# Redesigning a minibinder against a LysM domain, edit by edit

The target is a LysM peptidoglycan-binding domain-containing protein from Bacillota.

Target sequence: MYTVKRGDTLSGIAAKYGTSVATLQKLNGIKNANRIYVGQKIKISGSVAVGSTKYVTVRSGDTVSELAEKYGSTISKIKAWNKLNSRYTIYAGEKLRVK

Starting binder: MEIIDIDGNLKKYLSLIEKLAEEIKEEYNVTELIQAVLRKYGDNSAIKFIFKDKDGNYYLFAIELEDIDIFGEKLYKLTEERMKELIEFARALQ

The two are predicted to dock like this:
């Protein structure tokens, strides 16, 4: 979390932390980039759809329970994201969204 | 055969592990059980069996469990390299 100081702009904050204005807007629900206030707390990094989505290539021996725990998700989410069957079947070599 | 019990739950699952190992041998024409790994993942568990068949091929059978109920099963054919990697990895987790 970054606390907005006098004279900050969202573009300046984005440059300082190696990110973009669009990313900061999405992460913080900021609709107008020119409307930030001194004392406002700005999330610089965190789980946004663009920056938080992760794919892995399935290795032989992987299970959905194992991948869910490793990446901090759930078997239900992994099933939904990848449209897995009721047996949670995954195949070595396939690309699988895990987060 | 080597049984690796990562989380100390073997007593709960031993009968199921033995039953599944025999069923896999009968159904899939595999002959030598090399390793069984029992590991908890959050509220679920998995049993991973590594078998060798009579022709020297290696297989992994992954069984996914909610409590004692099977909700997922997967067979993988393994290269020898992957088999060794998985065996060593499980031993390191003990």
């Amino acid at each position: 979390m970054y606390t907005v100081k006098r004279g900050d702009t969202l573009s300046g904050i984005a440059a300082k932390y190696g990110t973009s204005v669009a990313t900061l807007q999405k992460l913080n629900g900021i609709k107008n980039a020119n409307r930030i206030y001194v004392g406002q707390k700005i999330k610089i990094s965190g789980s946004v759809a663009v920056g938080s989505t992760k794919y892995v290539t399935v290795r032989s021996g992987d299970t959905v329970s194992e991948l869910a725990e490793k990446y901090g998700s759930t078997i239900s989410k992994i099933k939904a994201w990848n449209k897995l069957n009721s047996r949670y079947t995954i195949y070595a070599g396939e690309k699988l969204r895990v987060k | 055969m080597e049984i690796i019990d990562i989380d100390g739950n073997l007593k709960k699952y031993l009968s199921l592990i033995e039953k599944l190992a025999e069923e896999i041998k009968e159904e899939y024409n595999v002959t030598e059980l090399i390793q069984a790994v029992l590991r908890k993942y959050g509220d679920n568990s998995a049993i991973k069996f590594i078998f060798k068949d009579k022709d020297g091929n290696y297989y992994l059978f992954a069984i996914e469990l909610e409590d004692i109920d099977i909700f997922g099963e997967k067979l993988y054919k393994l290269t020898e390299e992957r088999m060794k990697e998985l065996i060593e990895f499980a031993r390191a987790l003990q």

The structures are computed, and each change in binding reflects how a structure prediction model scored that variant's interface; nothing here was measured.

## Step 1: Tyr76→His and Leu78→Glu

Computationally, the binder carrying Tyr76→His and Leu78→Glu bound far less favorably than the incumbent, which at this point was the starting design. Tyr76, on the binder's strand 5, had lain against the target's Ser60, Gly61 and Ala92 and hydrogen-bonded to the backbone of Asp62. Leu78, in a loop, only grazed Ser60. The model could not settle on a pose for the variant, so there are no new contacts to read. Histidine's smaller ring may fill the tyrosine's place poorly, but the edits came together and neither can be blamed alone. The incumbent stayed.

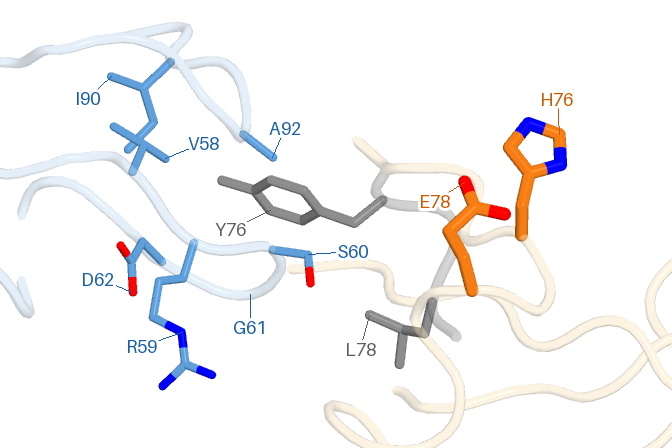
Tyr76→His and Leu78→Glu laid onto the earlier design's pose, near target residues Ser60, Gly61, Asp62 and Ala92; old side chains are gray, new ones orange and the target's blue. Only one of the repeated predictions is pictured each time, with dashes for its possible hydrogen bonds; the text follows the consensus of the predictions, so the two can differ.

## Step 2: Ile70→Val and Glu73→Gln

In the variant with Ile70→Val and Glu73→Gln, the binder's predicted hold on the target was weaker. Both positions are on strand 5, and in the incumbent each made only slight contact with the target's Arg87. Val70 lost that touch, while Gln73 kept a glancing one. Glutamine has no charge to offer an arginine, which may have contributed, though the pair cannot be separated. Neither edit was carried forward.

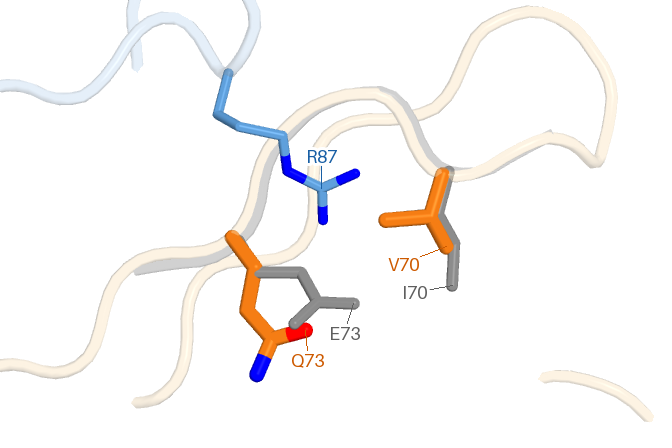
Ile70→Val and Glu73→Gln, shown with target residue Arg87.

## Step 3: Phe71→His

Introduced into the incumbent, Phe71→His produced a large predicted loss in binding to the target. Phe71, also on strand 5, had rested against the target's Ile75 and Tyr88, one greasy side chain and one aromatic. With histidine there, the model gave no trustworthy placement of the binder. A likely reason is polarity: histidine is aromatic too, but much less at home against a hydrophobic surface. The incumbent kept its phenylalanine.

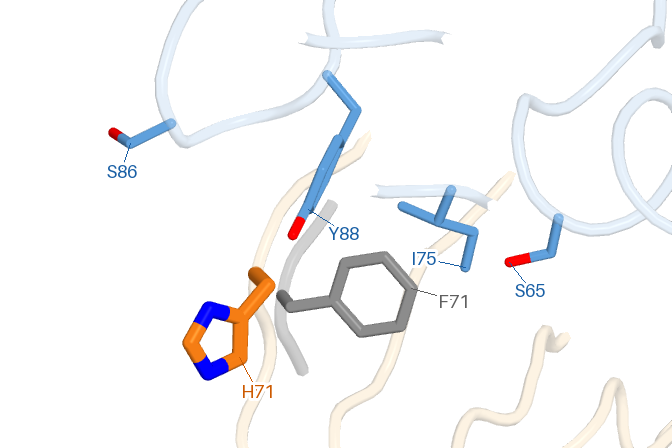
Phe71→His, shown with target residues Ser65, Ile75, Ser86 and Tyr88.

## Step 4: Ile70→Leu

Consider Ile70→Leu. Relative to the incumbent, the affinity of this binder for the target was predicted to be lower. Isoleucine had just brushed the target's Arg87, and leucine made no lasting contact at all. The two side chains are equally greasy and nearly the same size, so the lost touch is only a partial explanation; the contacts do not account for the rest. Ile70 remained in place.

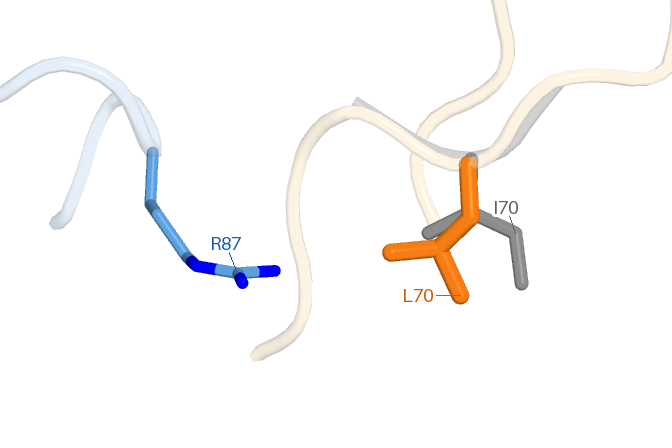
Ile70→Leu, shown with target residue Arg87.

## Step 5: Ser45→Thr and Ile63→Val

Think of Ser45→Thr and Ile63→Val, taken together, as a predicted upgrade to binding. Position 45 is on strand 3 and position 63 on strand 4, and neither side chain had a stable contact with the target before or after. Any benefit must therefore be indirect, perhaps through the binder's own strands, since threonine and valine both suit strands well. The contacts do not show which edit mattered. Both were carried forward, and this double variant became the incumbent.

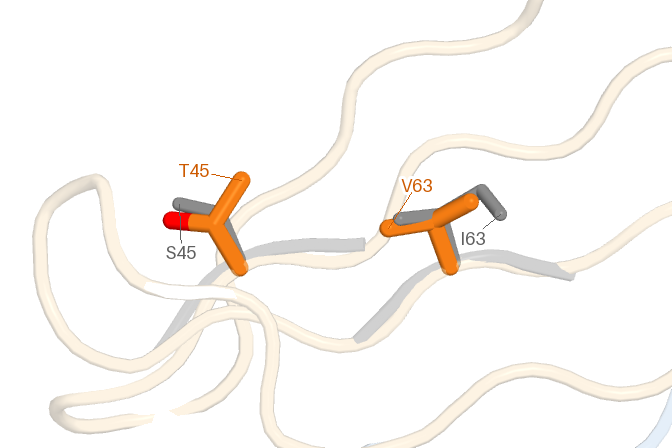
Ser45→Thr and Ile63→Val, with no target residue close enough to be drawn.

## Step 6: Arg82→Glu

Computationally, the binder carrying Arg82→Glu bound far less favorably than the incumbent. Arg82, on the binder's helix 2, sat against the target's Arg59 despite their matching charges, and it hydrogen-bonded to the backbone of Ser60. On charge alone, glutamate should have suited Arg59 better, yet the predicted complex lost its definition. Perhaps the longer arginine's reach to Ser60 mattered more than the repulsion. The binder's Glu85 already formed a salt bridge with Arg59. Arg82 was retained.

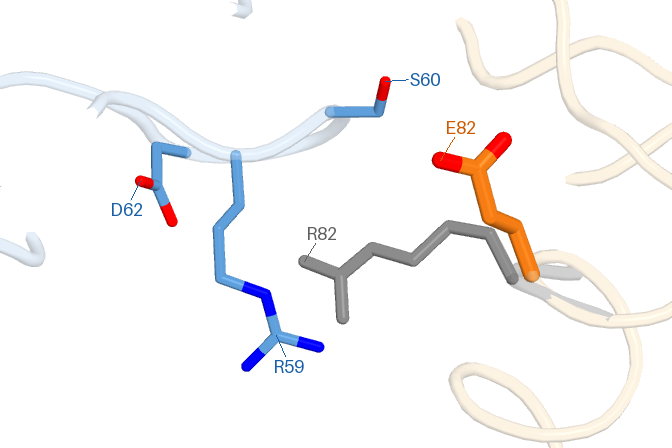
Arg82→Glu, shown with target residues Arg59, Ser60 and Asp62.

## Step 7: Ala62→Val and Phe71→Tyr

In the variant with Ala62→Val and Phe71→Tyr, the binder's predicted hold on the target was much weaker. Ala62, on strand 4, lightly touched the target's Thr63, while Phe71 still covered Ile75 and Tyr88. No reliable pose emerged for the pair. Valine may be too bulky beside Thr63, or tyrosine's added hydroxyl may be unwelcome in a greasy contact; this test cannot tell the two apart. The incumbent was unchanged.

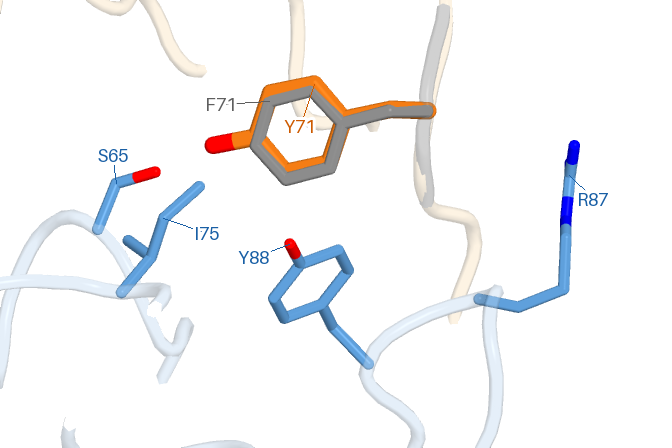
Phe71→Tyr laid onto the earlier design's pose, near target residues Ser65, Ile75, Arg87 and Tyr88.

## Step 8: Ile70→Gln and Glu73→Asp

Introduced into the incumbent, Ile70→Gln and Glu73→Asp produced a large predicted loss in binding to the target. In this incumbent, Glu73 formed a salt bridge with the target's Arg87, and Ile70 skimmed the same residue. The variant's position on the target was too uncertain to interpret. Aspartate keeps the negative charge but is shorter, so it may not reach the arginine as well; glutamine also replaced a greasy side chain with a polar one. Their shares cannot be divided, and both edits were dropped.

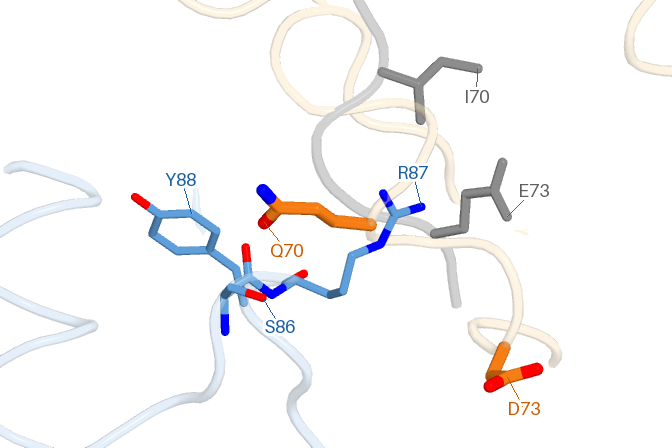
Ile70→Gln and Glu73→Asp laid onto the earlier design's pose, near target residues Ser86, Arg87 and Tyr88.

## Step 9: Phe71→Met

Consider Phe71→Met. Relative to the incumbent, the affinity of this binder for the target was predicted to be far lower. Methionine is hydrophobic, as phenylalanine is, but it has no ring to set against the target's Ile75 and Tyr88, and the model lost confidence in the complex. This suggests that greasiness alone does not satisfy the site and that a flat aromatic face matters. Phe71 stayed.

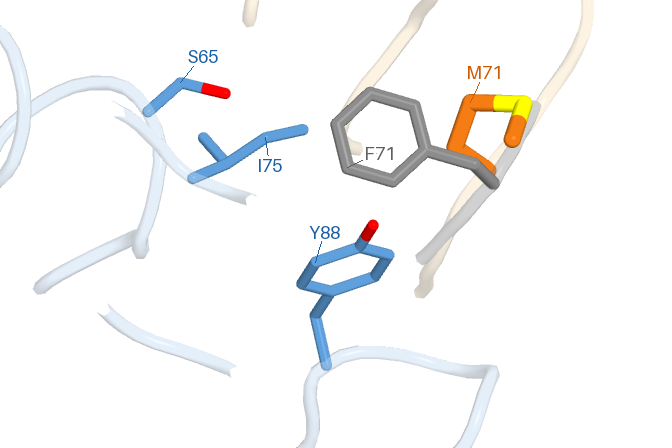
Phe71→Met laid onto the earlier design's pose, near target residues Ser65, Ile75 and Tyr88.

## Step 10: Glu73→Lys

Think of Glu73→Lys as a predicted downgrade to binding. The incumbent's Glu73 paired its negative charge with the target's positive Arg87. Lysine reversed that charge, and the side chain no longer held any steady contact with the target. Repulsion between two positive groups is the simplest explanation. Here the edit stood alone, so the loss belongs to position 73. The glutamate was kept.

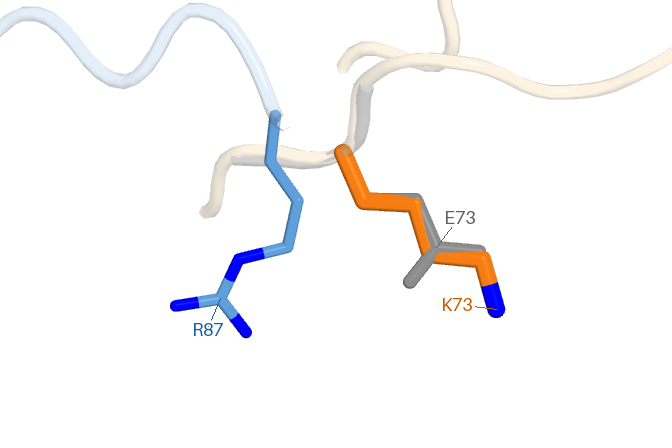
Glu73→Lys, shown with target residue Arg87.

## Step 11: Tyr76→Leu

Computationally, the binder carrying Tyr76→Leu bound far less favorably than the incumbent. Tyr76 had covered the target's Ser60, Gly61 and Ala92 while hydrogen-bonding to the backbone of Asp62. Leucine is greasy but has neither a ring nor a hydroxyl, so it cannot make that hydrogen bond, and the model found no convincing arrangement for the complex. The likely inference is that this site uses both sides of tyrosine's character. Tyr76 remained.

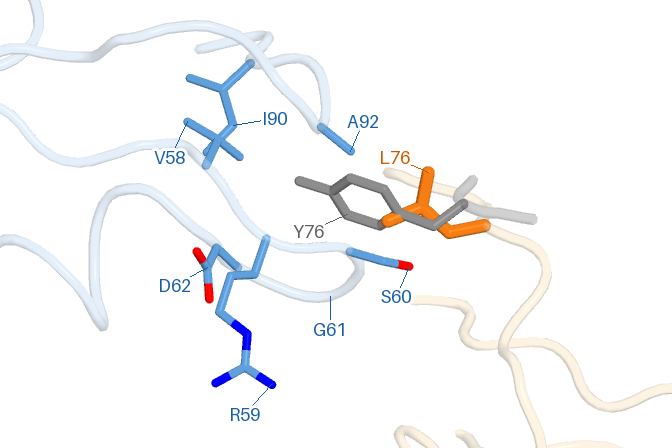
Tyr76→Leu, shown with target residues Ser60, Gly61, Asp62 and Ala92.

## Step 12: Ala46→Val and Phe89→Glu

In the variant with Ala46→Val and Phe89→Glu, the binder's predicted hold on the target was stronger. Ala46, on strand 3, had barely met the target's Thr63; the larger valine touched both Thr63 and Ser65, though still lightly. Phe89, on helix 2, had no stable target contact, and neither did its glutamate replacement. Valine's extra bulk may have helped, but the effect of Glu89 was not isolated. Both edits were carried forward into a new incumbent.

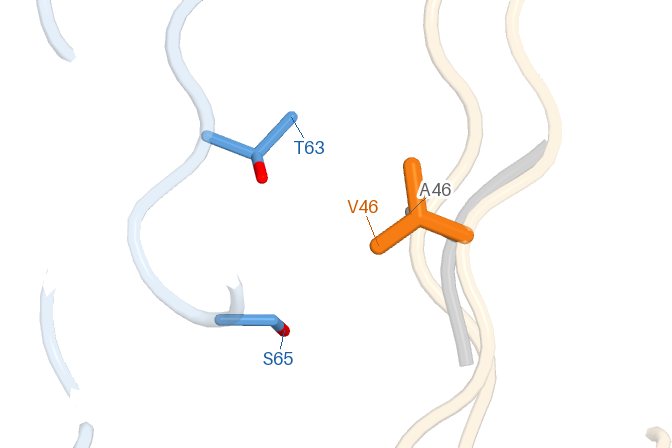
Ala46→Val, shown with target residues Thr63 and Ser65.

## Step 13: Lys19→Glu

Introduced into the incumbent, Lys19→Glu produced no net change in predicted binding to the target. Position 19 is on helix 1, and neither the lysine nor the glutamate made a steady contact with the target. Even a full reversal of charge seems to matter little where the target is out of reach. The edit was not carried forward.

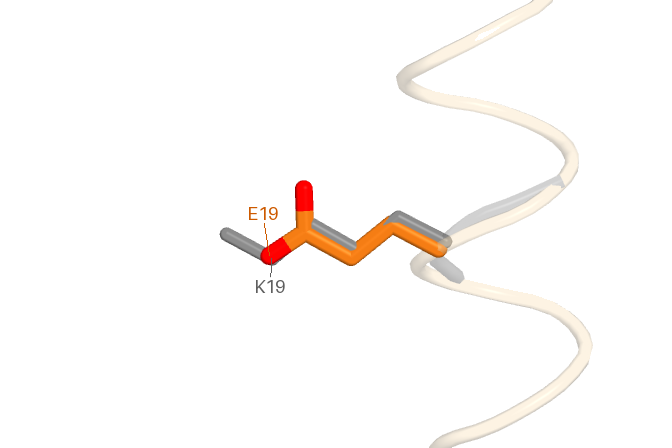
Lys19→Glu, with no target residue close enough to be drawn.

## Step 14: Val46→Glu and Leu60→Met

Consider Val46→Glu and Leu60→Met. Relative to the incumbent, the affinity of this binder for the target was predicted to be far lower. Val46 had lightly touched the target's Thr63 and Ser65, and Leu60, on strand 4, had rested on Gly61. The variant yielded no dependable interface. Glutamate places a charge where a small greasy side chain had been, and the target's Glu66 is nearby, so repulsion is plausible. Still, Met60 arrived at the same time and may share the blame. Both original residues stayed.

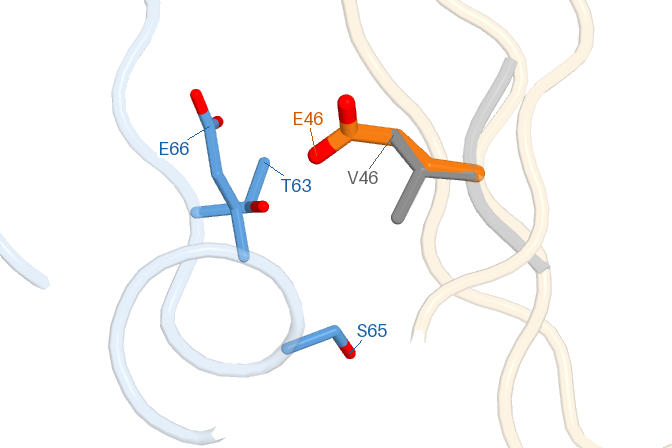
Val46→Glu laid onto the earlier design's pose, near target residues Thr63, Ser65 and Glu66.

## Step 15: Lys74→Gln

Think of Lys74→Gln as a predicted upgrade to binding. Lys74, on strand 5, had only skimmed the target's Thr89, Ile90 and Tyr91. Gln74 settled against Thr63 and Thr89, and its side chain hydrogen-bonded to the backbone of Tyr88 and Ile90. An uncharged side chain that can both donate and accept hydrogen bonds plausibly suits this stretch of exposed backbone. Nearby, Glu73 gained a backbone-to-backbone hydrogen bond with Arg87, Tyr76 reached Val58 and Glu64 reached Val64, while Arg82 drew off Arg59. Gln74 was carried forward in the new incumbent.

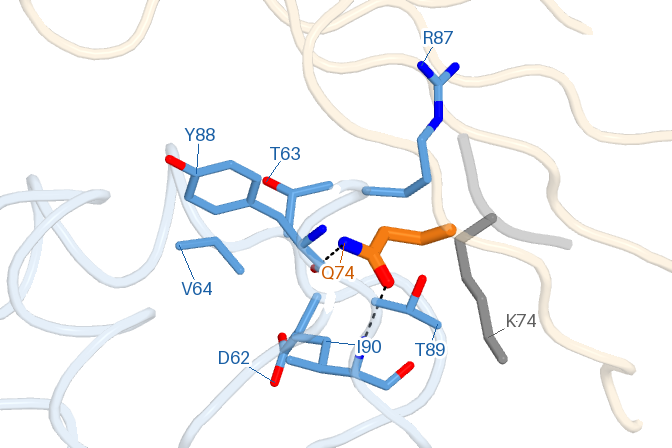
Lys74→Gln, shown with target residues Thr63, Tyr88, Thr89 and Ile90.

## Step 16: Phe71→Tyr and Glu73→Leu

Computationally, the binder carrying Phe71→Tyr and Glu73→Leu bound less favorably than the incumbent. Tyr71 still lay against the target's Ile75 and Tyr88, as Phe71 had. Leu73, however, gave up the salt bridge and the backbone hydrogen bond with Arg87, keeping only faint contact with Arg87 and Thr89. The missing charge is the likelier cause, though tyrosine's part was not tested separately. The incumbent stood.

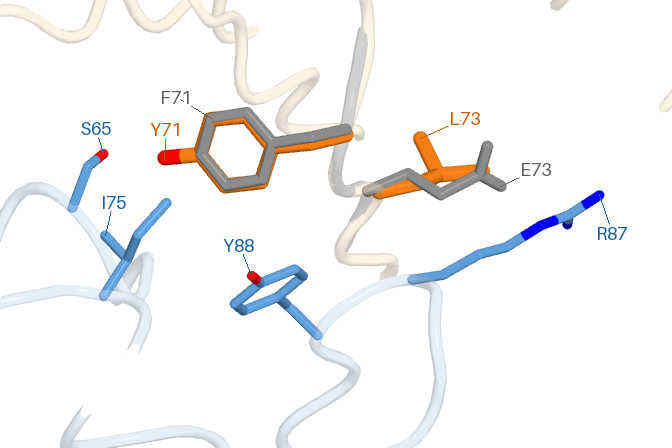
Phe71→Tyr and Glu73→Leu, shown with target residues Ile75, Arg87 and Tyr88.

## The final design

The best design overall was the one from step 15, carrying Ser45→Thr, Ala46→Val, Ile63→Val, Lys74→Gln and Phe89→Glu. Its predicted binding was far better than the starting design's, and the model was confident in its interface.

Final binder: MEIIDIDGNLKKYLSLIEKLAEEIKEEYNVTELIQAVLRKYGDNTVIKFIFKDKDGNYYLFAVELEDIDIFGEQLYKLTEERMKELIEEARALQ

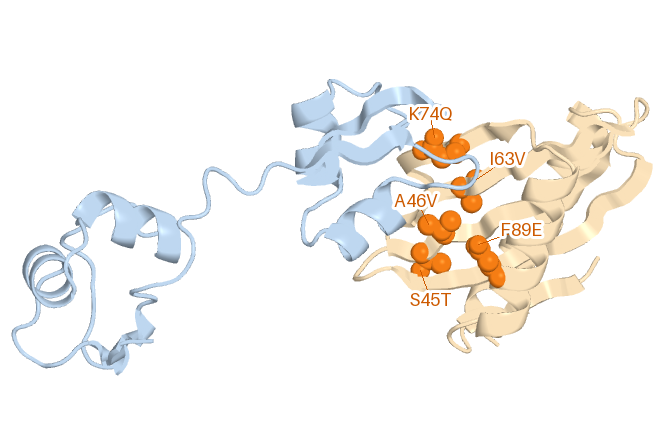
The whole final complex, with the target pale blue, the binder pale orange and the side chains that differ from the start as orange spheres.

## What this target wants from a binder

The predictions favor a binder whose strand 5 carries much of the interface. Position 71 wants an aromatic side chain against Ile75 and Tyr88: histidine and methionine each failed alone, while tyrosine kept the contacts once but was never tested by itself. Position 73 wants a negative charge for Arg87, and lysine there is best avoided. Position 74 favors glutamine, which can hydrogen-bond to the backbone of Tyr88 and Ile90. Position 76 wants tyrosine, for its ring and its hydrogen bond at Asp62; leucine was a poor substitute.

Elsewhere, arginine at 82 is worth keeping for Ser60, even beside Arg59. A small greasy residue such as valine appears to suit position 46, and glutamate looks risky there, though both were tested only alongside other edits. Ile70 is best left alone, even though its contact is slight. Finally, the gain from Thr45 and Val63 is a reminder that residues without target contacts can still matter, for reasons the contacts leave open.